The target is the KEOPS complex Pcc1-like subunit from Euryarchaeota.

Target sequence: MIRIEGAIETPHGHPECVAAALEPDNLTLIRTTATEGGVRAEIEGTRLRSITASVDDYLMNLAIAEDVCTAASERRESERGSSGVESGSNG

Starting minibinder sequence: QLYYYKLLKAFIFRATVDKKEAEKYYKEPEKDLKEFASYAEGYHVYIKMKPIGDGVQIDALLYKEEYLEEYLDFINN

Predicted starting complex, target first:
């Protein structure tokens, strides 16, 4: 009998954004929580190979979320620096 | 297989296994973690095992060296 409980910790500049982006994708085995400066994901299973495959899938989704959250932040900064007029849109 | 490993600050796990499976199971995760560490510059692997009942508890930590101080409690305890 094998039981495995694992956690993945990753640093992020926009942890709440990243955690929110991941919630629709983490339906069964992974719970994701924003932490100060990062994200923590908890996973469990009975076979390490299954867990590492799930971690790979999670990290792929995490990379997409990070790119999206970074792009949103850079767009806001570009709008400020380009014209000196701050847009009222959130996003 | 671990295409996005550079995003990792740490991967921490605890496994509890029957005594027979512990020897088999330990070899597989040790191999996988050491292989990852050989490709991921700046990462370290720490593994400890202790008996628990009729089985074994395996604690493993794969971490990026720059965060070592955050994981000293895990390593020293």
């Amino acid at each position: 009998m094998i039981r495995i409980e694992g956690a993945i910790e990753t640093p992020h500049g926009h942890p709440e954004c990243v955690a929110a982006a991941l919630e629709p994708d983490n339906l069964t085995l992974i719970r994701t929580t924003a932490t100060e400066g990062g994200v923590r994901a908890e996973i469990e299973g009975t076979r390490l190979r299954s867990i590492t495959a799930s971690v790979d899938d999670y990290l792929m989704n995490l990379a997409i979320a990070e790119d999206v959250c970074t792009a949103a932040s850079e767009r806001r900064e570009s709008e400020r620096g380009s014209s000196g007029v701050e847009s009222g849109s959130n996003g | 297989q671990l295409y996005y490993y550079k995003l990792l600050k740490a991967f921490i796990f605890r496994a509890t296994v029957d005594k027979k499976e512990a020897e088999k199971y330990y070899k597989e995760p040790e191999k996988d973690l050491k292989e990852f560490a050989s490709y991921a510059e700046g990462y370290h692997v720490y593994i400890k095992m202790k008996p628990i009942g009729d089985g074994v508890q395996i604690d493993a930590l794969l971490y990026k060296e720059e965060y070592l101080e955050e994981y000293l409690d895990f390593i020293n305890n």

All structures and outcomes here are computed predictions, not laboratory measurements.

## Trial 1: Y4N and L7I

Does the Y4N/L7I variant hold the target more tightly than the starting design?

Prediction: Seemingly not; its grip loosens greatly. In the binder's first helix, Y4 rests on target L59, M60 and A63, and L7 on target L62 and A63. The variant cannot be placed reliably. A small, polar asparagine may suit this greasy helical surface poorly, but neither mutation is tested alone. The starting design remains the template, the running best on which each trial builds.

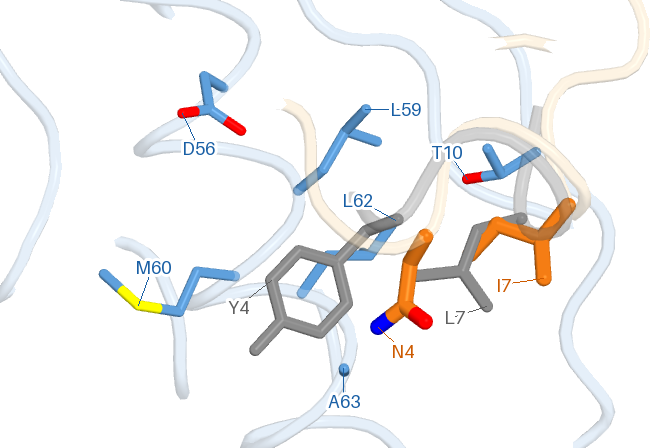
Y4N and L7I near target L59, M60, L62 and A63, with old side chains gray, new ones orange and target residues blue. Each close-up shows one of several predicted models, with close polar atoms joined by dashes; the discussion ignores those that don't recur across predictions.

## Trial 2: L7R and Y25T

How would you summarise the binding consequence of L7R with Y25T?

Prediction: Greatly reduced binding. Binder L7 lies against target L62 and A63, while Y25, in the binder's second helix, covers target I2. No dependable complex emerges once both change. Either polar replacement could spoil a hydrophobic contact, and neither is kept.

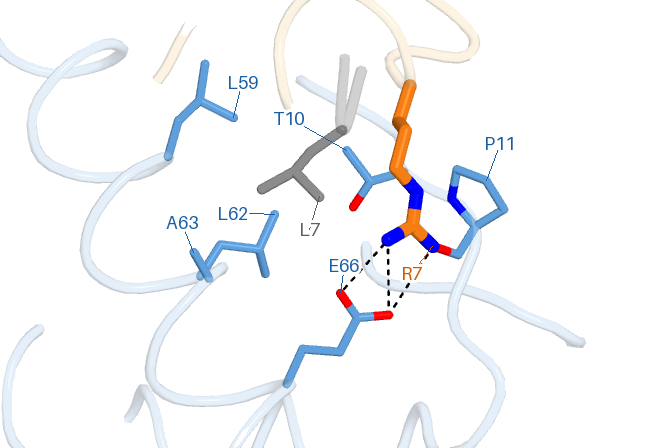
L7R near target L62, A63 and E66.

## Trial 3: Y67I

Is Y67I affinity-enhancing, affinity-reducing or neutral?

Prediction: Strongly affinity-reducing. Binder Y67 sits in a loop and only grazes target P11, yet the isoleucine variant has no convincing bound position. So faint a contact does not explain the loss. The template stands.

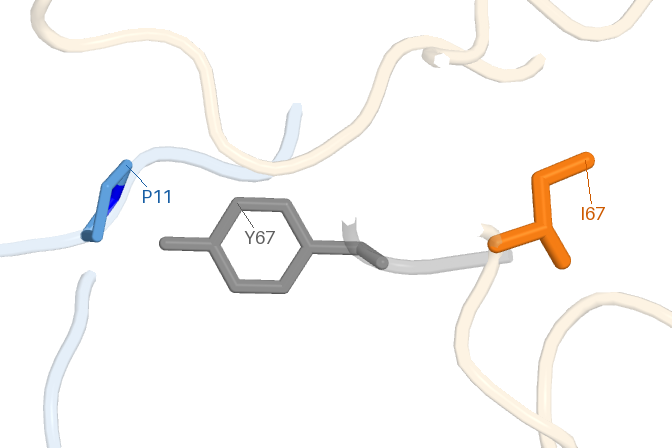
Y67I beside target P11, with the variant laid onto the template's pose.

## Trial 4: F13L

What does F13L do to affinity for the target?

Prediction: Raises it greatly. On the binder's first strand, F13 touches target I4 and L48, whereas leucine keeps only L48. Elsewhere, binder Y3 gains target A63, and binder Y4 trades A63 for packing and a hydrogen bond with target D56. The smaller hydrophobic side chain may let the binder settle more comfortably. This variant becomes the template.

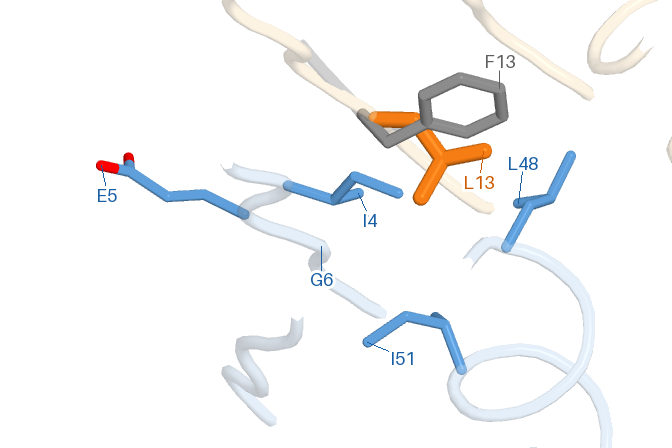
F13L near target I4, L48 and I51.

## Trial 5: F11I

If you try F11I, what outcome for binding do you anticipate?

Prediction: A steep decline. Binder F11 reaches from the first strand to target I8, I51, T52 and V55, spanning a strand and a helix. With isoleucine, the binding mode is uncertain. This template apparently depends on the ring's reach, and it keeps F11.

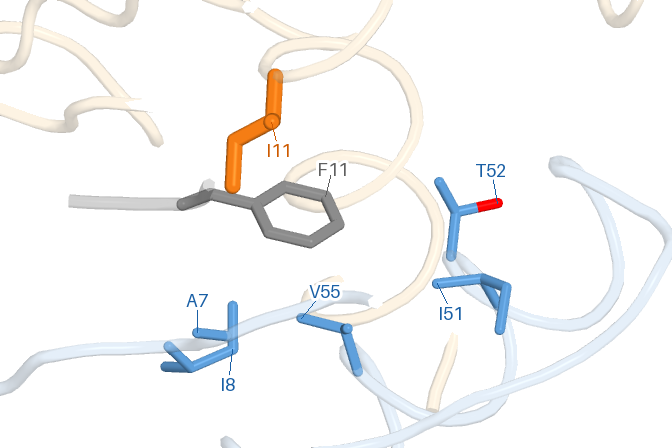
F11I near target I8, I51, T52 and V55, with the variant laid onto the template's pose.

## Trial 6: L7G and F11P

Does the L7G/F11P variant hold the target more tightly?

Prediction: Seemingly not; its grip is far looser. The binder gives up the leucine facing target L62 and A63 and the ring facing target I8, I51, T52 and V55, and finds no reliable fit. Glycine tends to destabilise helices and proline disrupts strands, so either could be responsible. Both are dropped.

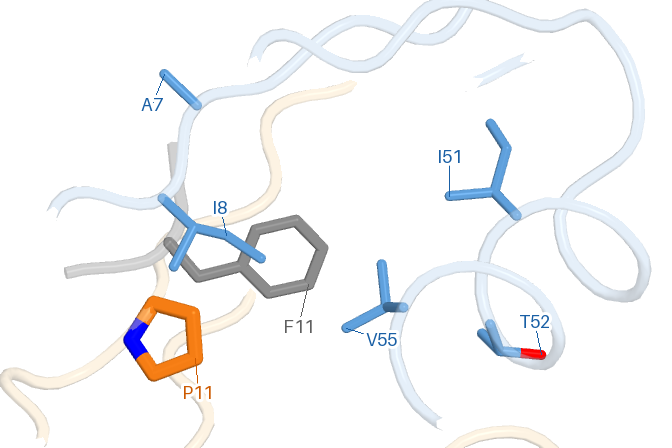
F11P near target I8, I51, T52 and V55.

## Trial 7: I12V

What, in brief, is the binding consequence of I12V?

Prediction: Greatly reduced binding. Either residue at this first-strand position makes a backbone hydrogen bond with target A7. Farther away, binder Y4 loses its hydrogen bond and packing with target D56 and returns to target A63. That may contribute, but the local contacts do not explain so large a drop. The template is unchanged.

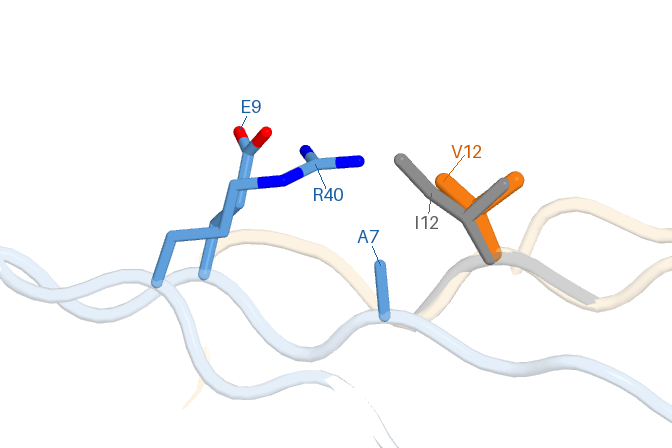
I12V near target A7, E9 and R40.

## Trial 8: D18Y and Y67R

Is the D18Y/Y67R pair affinity-enhancing, affinity-reducing or neutral?

Prediction: Strongly affinity-reducing. Both positions lie in binder loops: D18 touches target M1 and hydrogen-bonds to its backbone, while Y67 brushes target P11. The variant has no trustworthy placement. Tyrosine may fit poorly where a compact aspartate holds the target's N-terminus, though Trial 3 shows that position 67 is sensitive too. Neither mutation is kept.

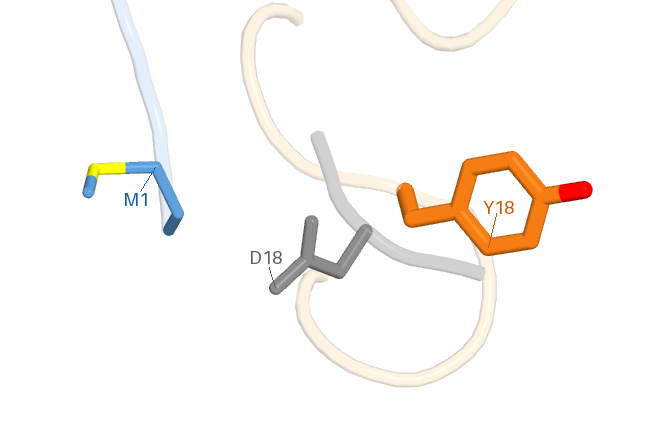
D18Y beside target M1, with the variant laid onto the template's pose.

## Trial 9: I12T

What does I12T do to affinity?

Prediction: Reduces it. Threonine preserves the backbone hydrogen bond to target A7, but binder Y3 no longer rests on target A63, nor binder Y4 and Y5 on target D56. In this template, the strand mutation seems to loosen the first helix indirectly. The variant is set aside.

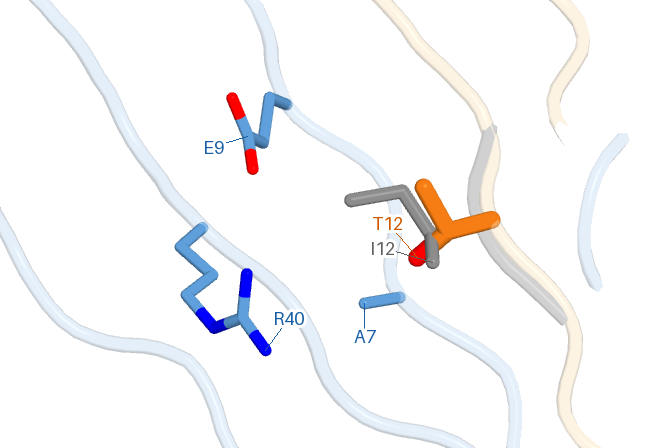
I12T near target A7, E9 and R40.

## Trial 10: Y5E and K9N

If you try Y5E with K9N, what do you anticipate for binding?

Prediction: A large decline. Binder Y5, in the first helix, hydrogen-bonds to target D56 and leans on D56 and L59. Binder K9, on the first strand, lies against target E9 and pairs with its backbone. The mutated complex is poorly defined. Glutamate may repel D56, and asparagine removes a positive charge beside E9, but their effects cannot be separated. The template stays.

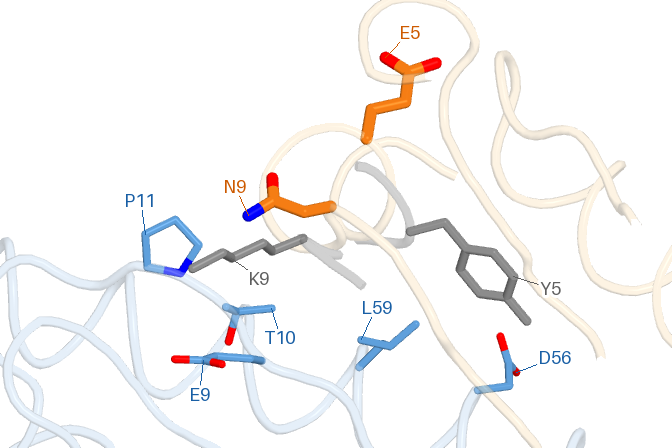
Y5E and K9N near target E9, D56 and L59.

## Trial 11: D32H

Does the D32H variant hold the target more tightly?

Prediction: Seemingly not; its grip weakens sharply. From the binder's second helix, D32 touches target L48 and R49 and forms a salt bridge with R49. Histidine yields no credible bound arrangement, plausibly because it lacks the negative charge. D32 is retained.

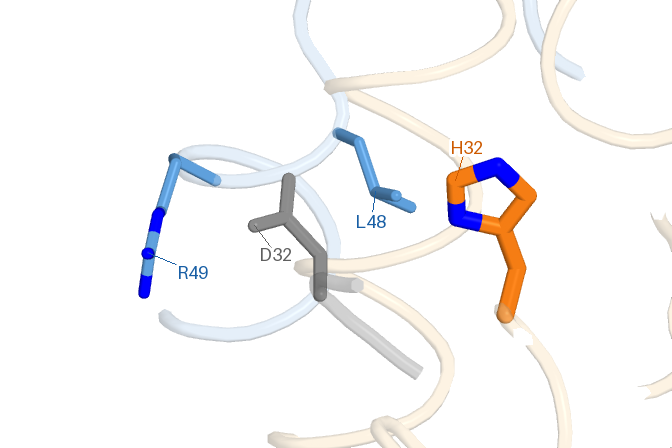
D32H near target L48 and R49, with the variant laid onto the template's pose.

## Trial 12: F11I and P29I

How would you sum up the effect of F11I with P29I on binding?

Prediction: Enhanced binding. Binder I11 only skims target A7 and V55, giving up the ring's broad contact, while I29 in the second helix meets target L48 as proline does. Binder D32 gains target T52, although the binder loses packing from Y3 to target A63 and Y5 to target D56, plus its E35 salt bridge to target R49.

Since F11I alone is strongly disfavored in the same template, P29I makes the difference, perhaps by letting the second helix adjust around the smaller I11. P29I is untested alone. Both mutations join F13L in the template.

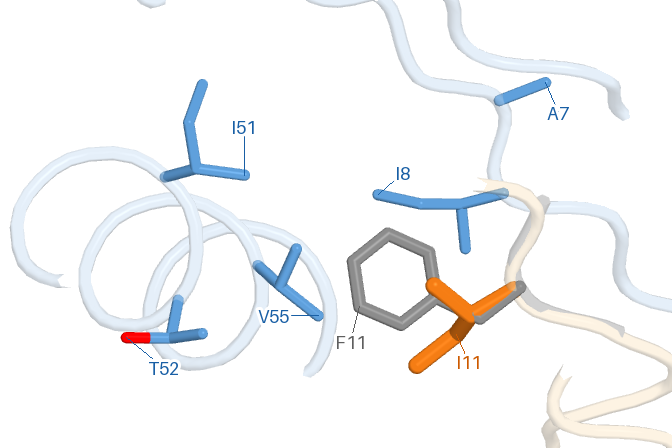
F11I near target A7, I8, T52 and V55.

## Trial 13: L7R and Q57E

Would you class L7R with Q57E as affinity-enhancing, affinity-reducing or neutral?

Prediction: Strongly affinity-reducing. Binder position 7 exchanges contact with target A63 for a salt bridge to target E66, and binder I12 gains packing against target A7. Position 57, on the binder's third strand, has no lasting target contact before or after. The salt bridge may not repay the lost hydrophobic fit, though Q57E could act indirectly. Both are discarded.

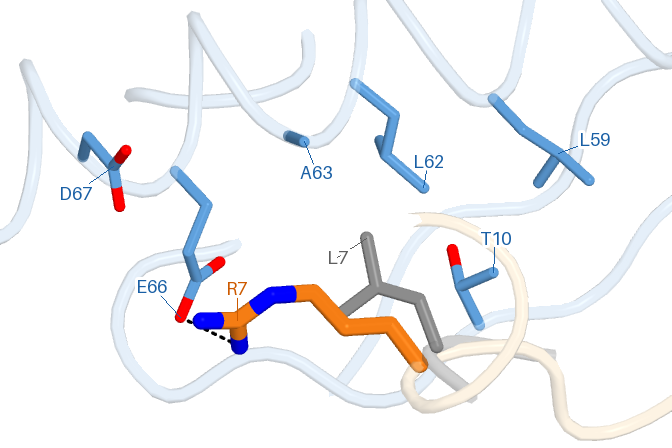
L7R near target A63, E66 and D67.

## Trial 14: L7F

What does L7F do to affinity?

Prediction: Reduces it. Phenylalanine keeps leucine's contact with target A63 and adds target T10 and E66, while binder I12 again settles against target A7. More contact need not mean a better fit, and the ring may be too bulky here. The template keeps L7.

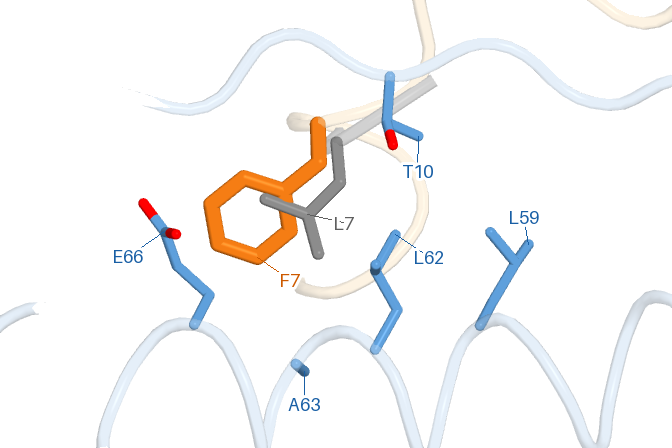
L7F near target T10, A63 and E66.

## Trial 15: Y67L

What binding outcome do you expect from Y67L?

Prediction: A steep decline. Leucine loses tyrosine's light touch on target P11, the binder shifts, and binder F36 parts from target T52. Together with Y67I, this suggests that the tyrosine supports the binder's own shape. The template is unchanged.

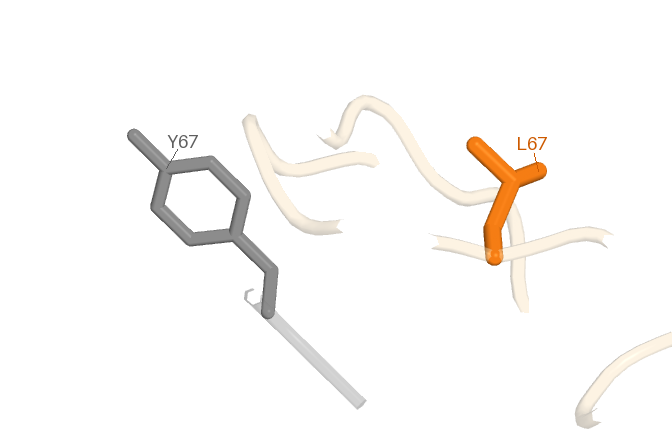
Y67L, with the old binder laid onto the new pose and no target residue close enough to draw.

## Trial 16: A10Y and Y25L

Does the A10Y/Y25L variant hold the target more tightly?

Prediction: Seemingly not; its grip loosens greatly. On the binder's first strand, Y10 keeps the backbone pairing with target E9 and adds hydrogen bonds to target E9 and R40, while binder Y71 loses E9. Binder L25 reaches only target L48, where tyrosine also covers I2 and I4. That lost coverage may outweigh the new bonds, but neither mutation is isolated. Neither is kept.

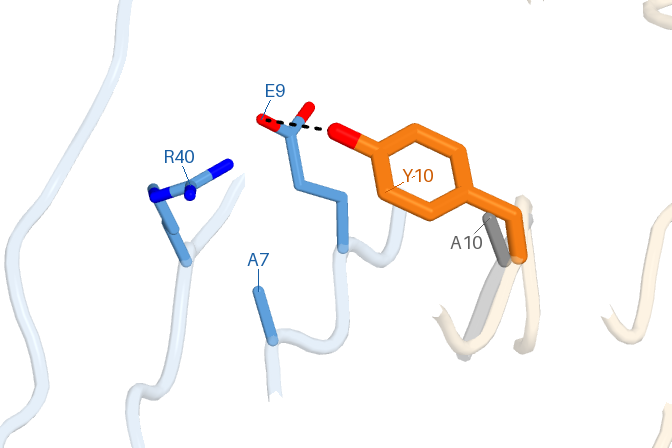
A10Y near target A7, E9 and R40.

## Trial 17: A10S and I12T

What is the binding consequence of A10S with I12T?

Prediction: Enhanced binding. Binder S10 and T12 preserve the backbone hydrogen bonds to target E9 and A7, respectively, and binder Y71 loses its contacts with E9. None of this explains the gain. Small hydroxyl side chains may suit the polar surroundings, but I12T alone is disfavored in an earlier template, so neither mutation can take the credit. Both enter the template.

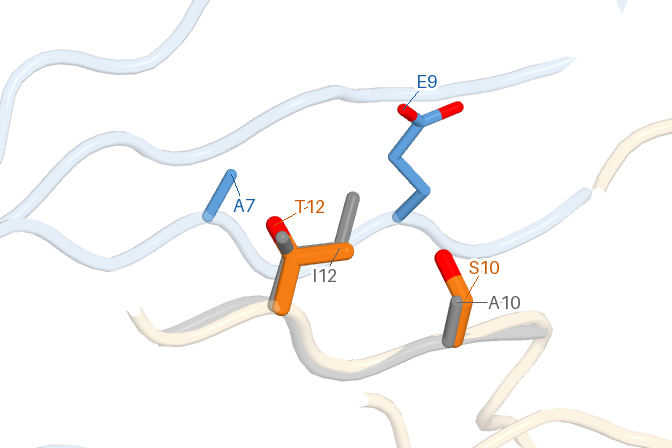
A10S and I12T near target A7 and E9.

## What the target wants

The best design carries A10S, F11I, I12T, F13L and P29I. It is predicted to bind far better than the start, through a confidently modelled interface.

Final sequence: QLYYYKLLKSITLRATVDKKEAEKYYKEIEKDLKEFASYAEGYHVYIKMKPIGDGVQIDALLYKEEYLEEYLDFINN

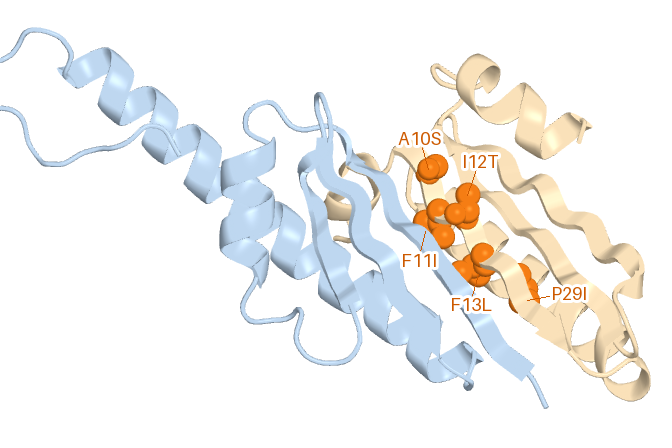
The final complex, with the target pale blue, the binder pale orange and side chains that differ from the start as orange spheres.

The predictions favor a binder whose residues 9 to 18 pair, backbone to backbone, with target E9, A7, E5, R3 and M1. Along this stretch they prefer leucine to phenylalanine at 13, and serine at 10 together with threonine at 12. Isoleucine at 11 is favored only alongside isoleucine at 29.

They also favor hydrophobic cover beside the strand. Binder Y3, Y4, Y5, L7 and L8 shield target L59, M60, L62 and A63, with Y4 and Y5 hydrogen-bonding to target D56. Binder A15, V17 and Y25 cover target I2, binder I29 meets target L48, and binder F36 rests on target T52 and V55.

The predictions argue for keeping the binder's aspartate at 32 and tyrosine at 67, and against phenylalanine at 7. Less certainly, since the evidence comes from paired mutations, they discourage arginine or glycine at 7, proline in the strand, an acid facing target D56, and replacing binder Y4, D18 or Y25.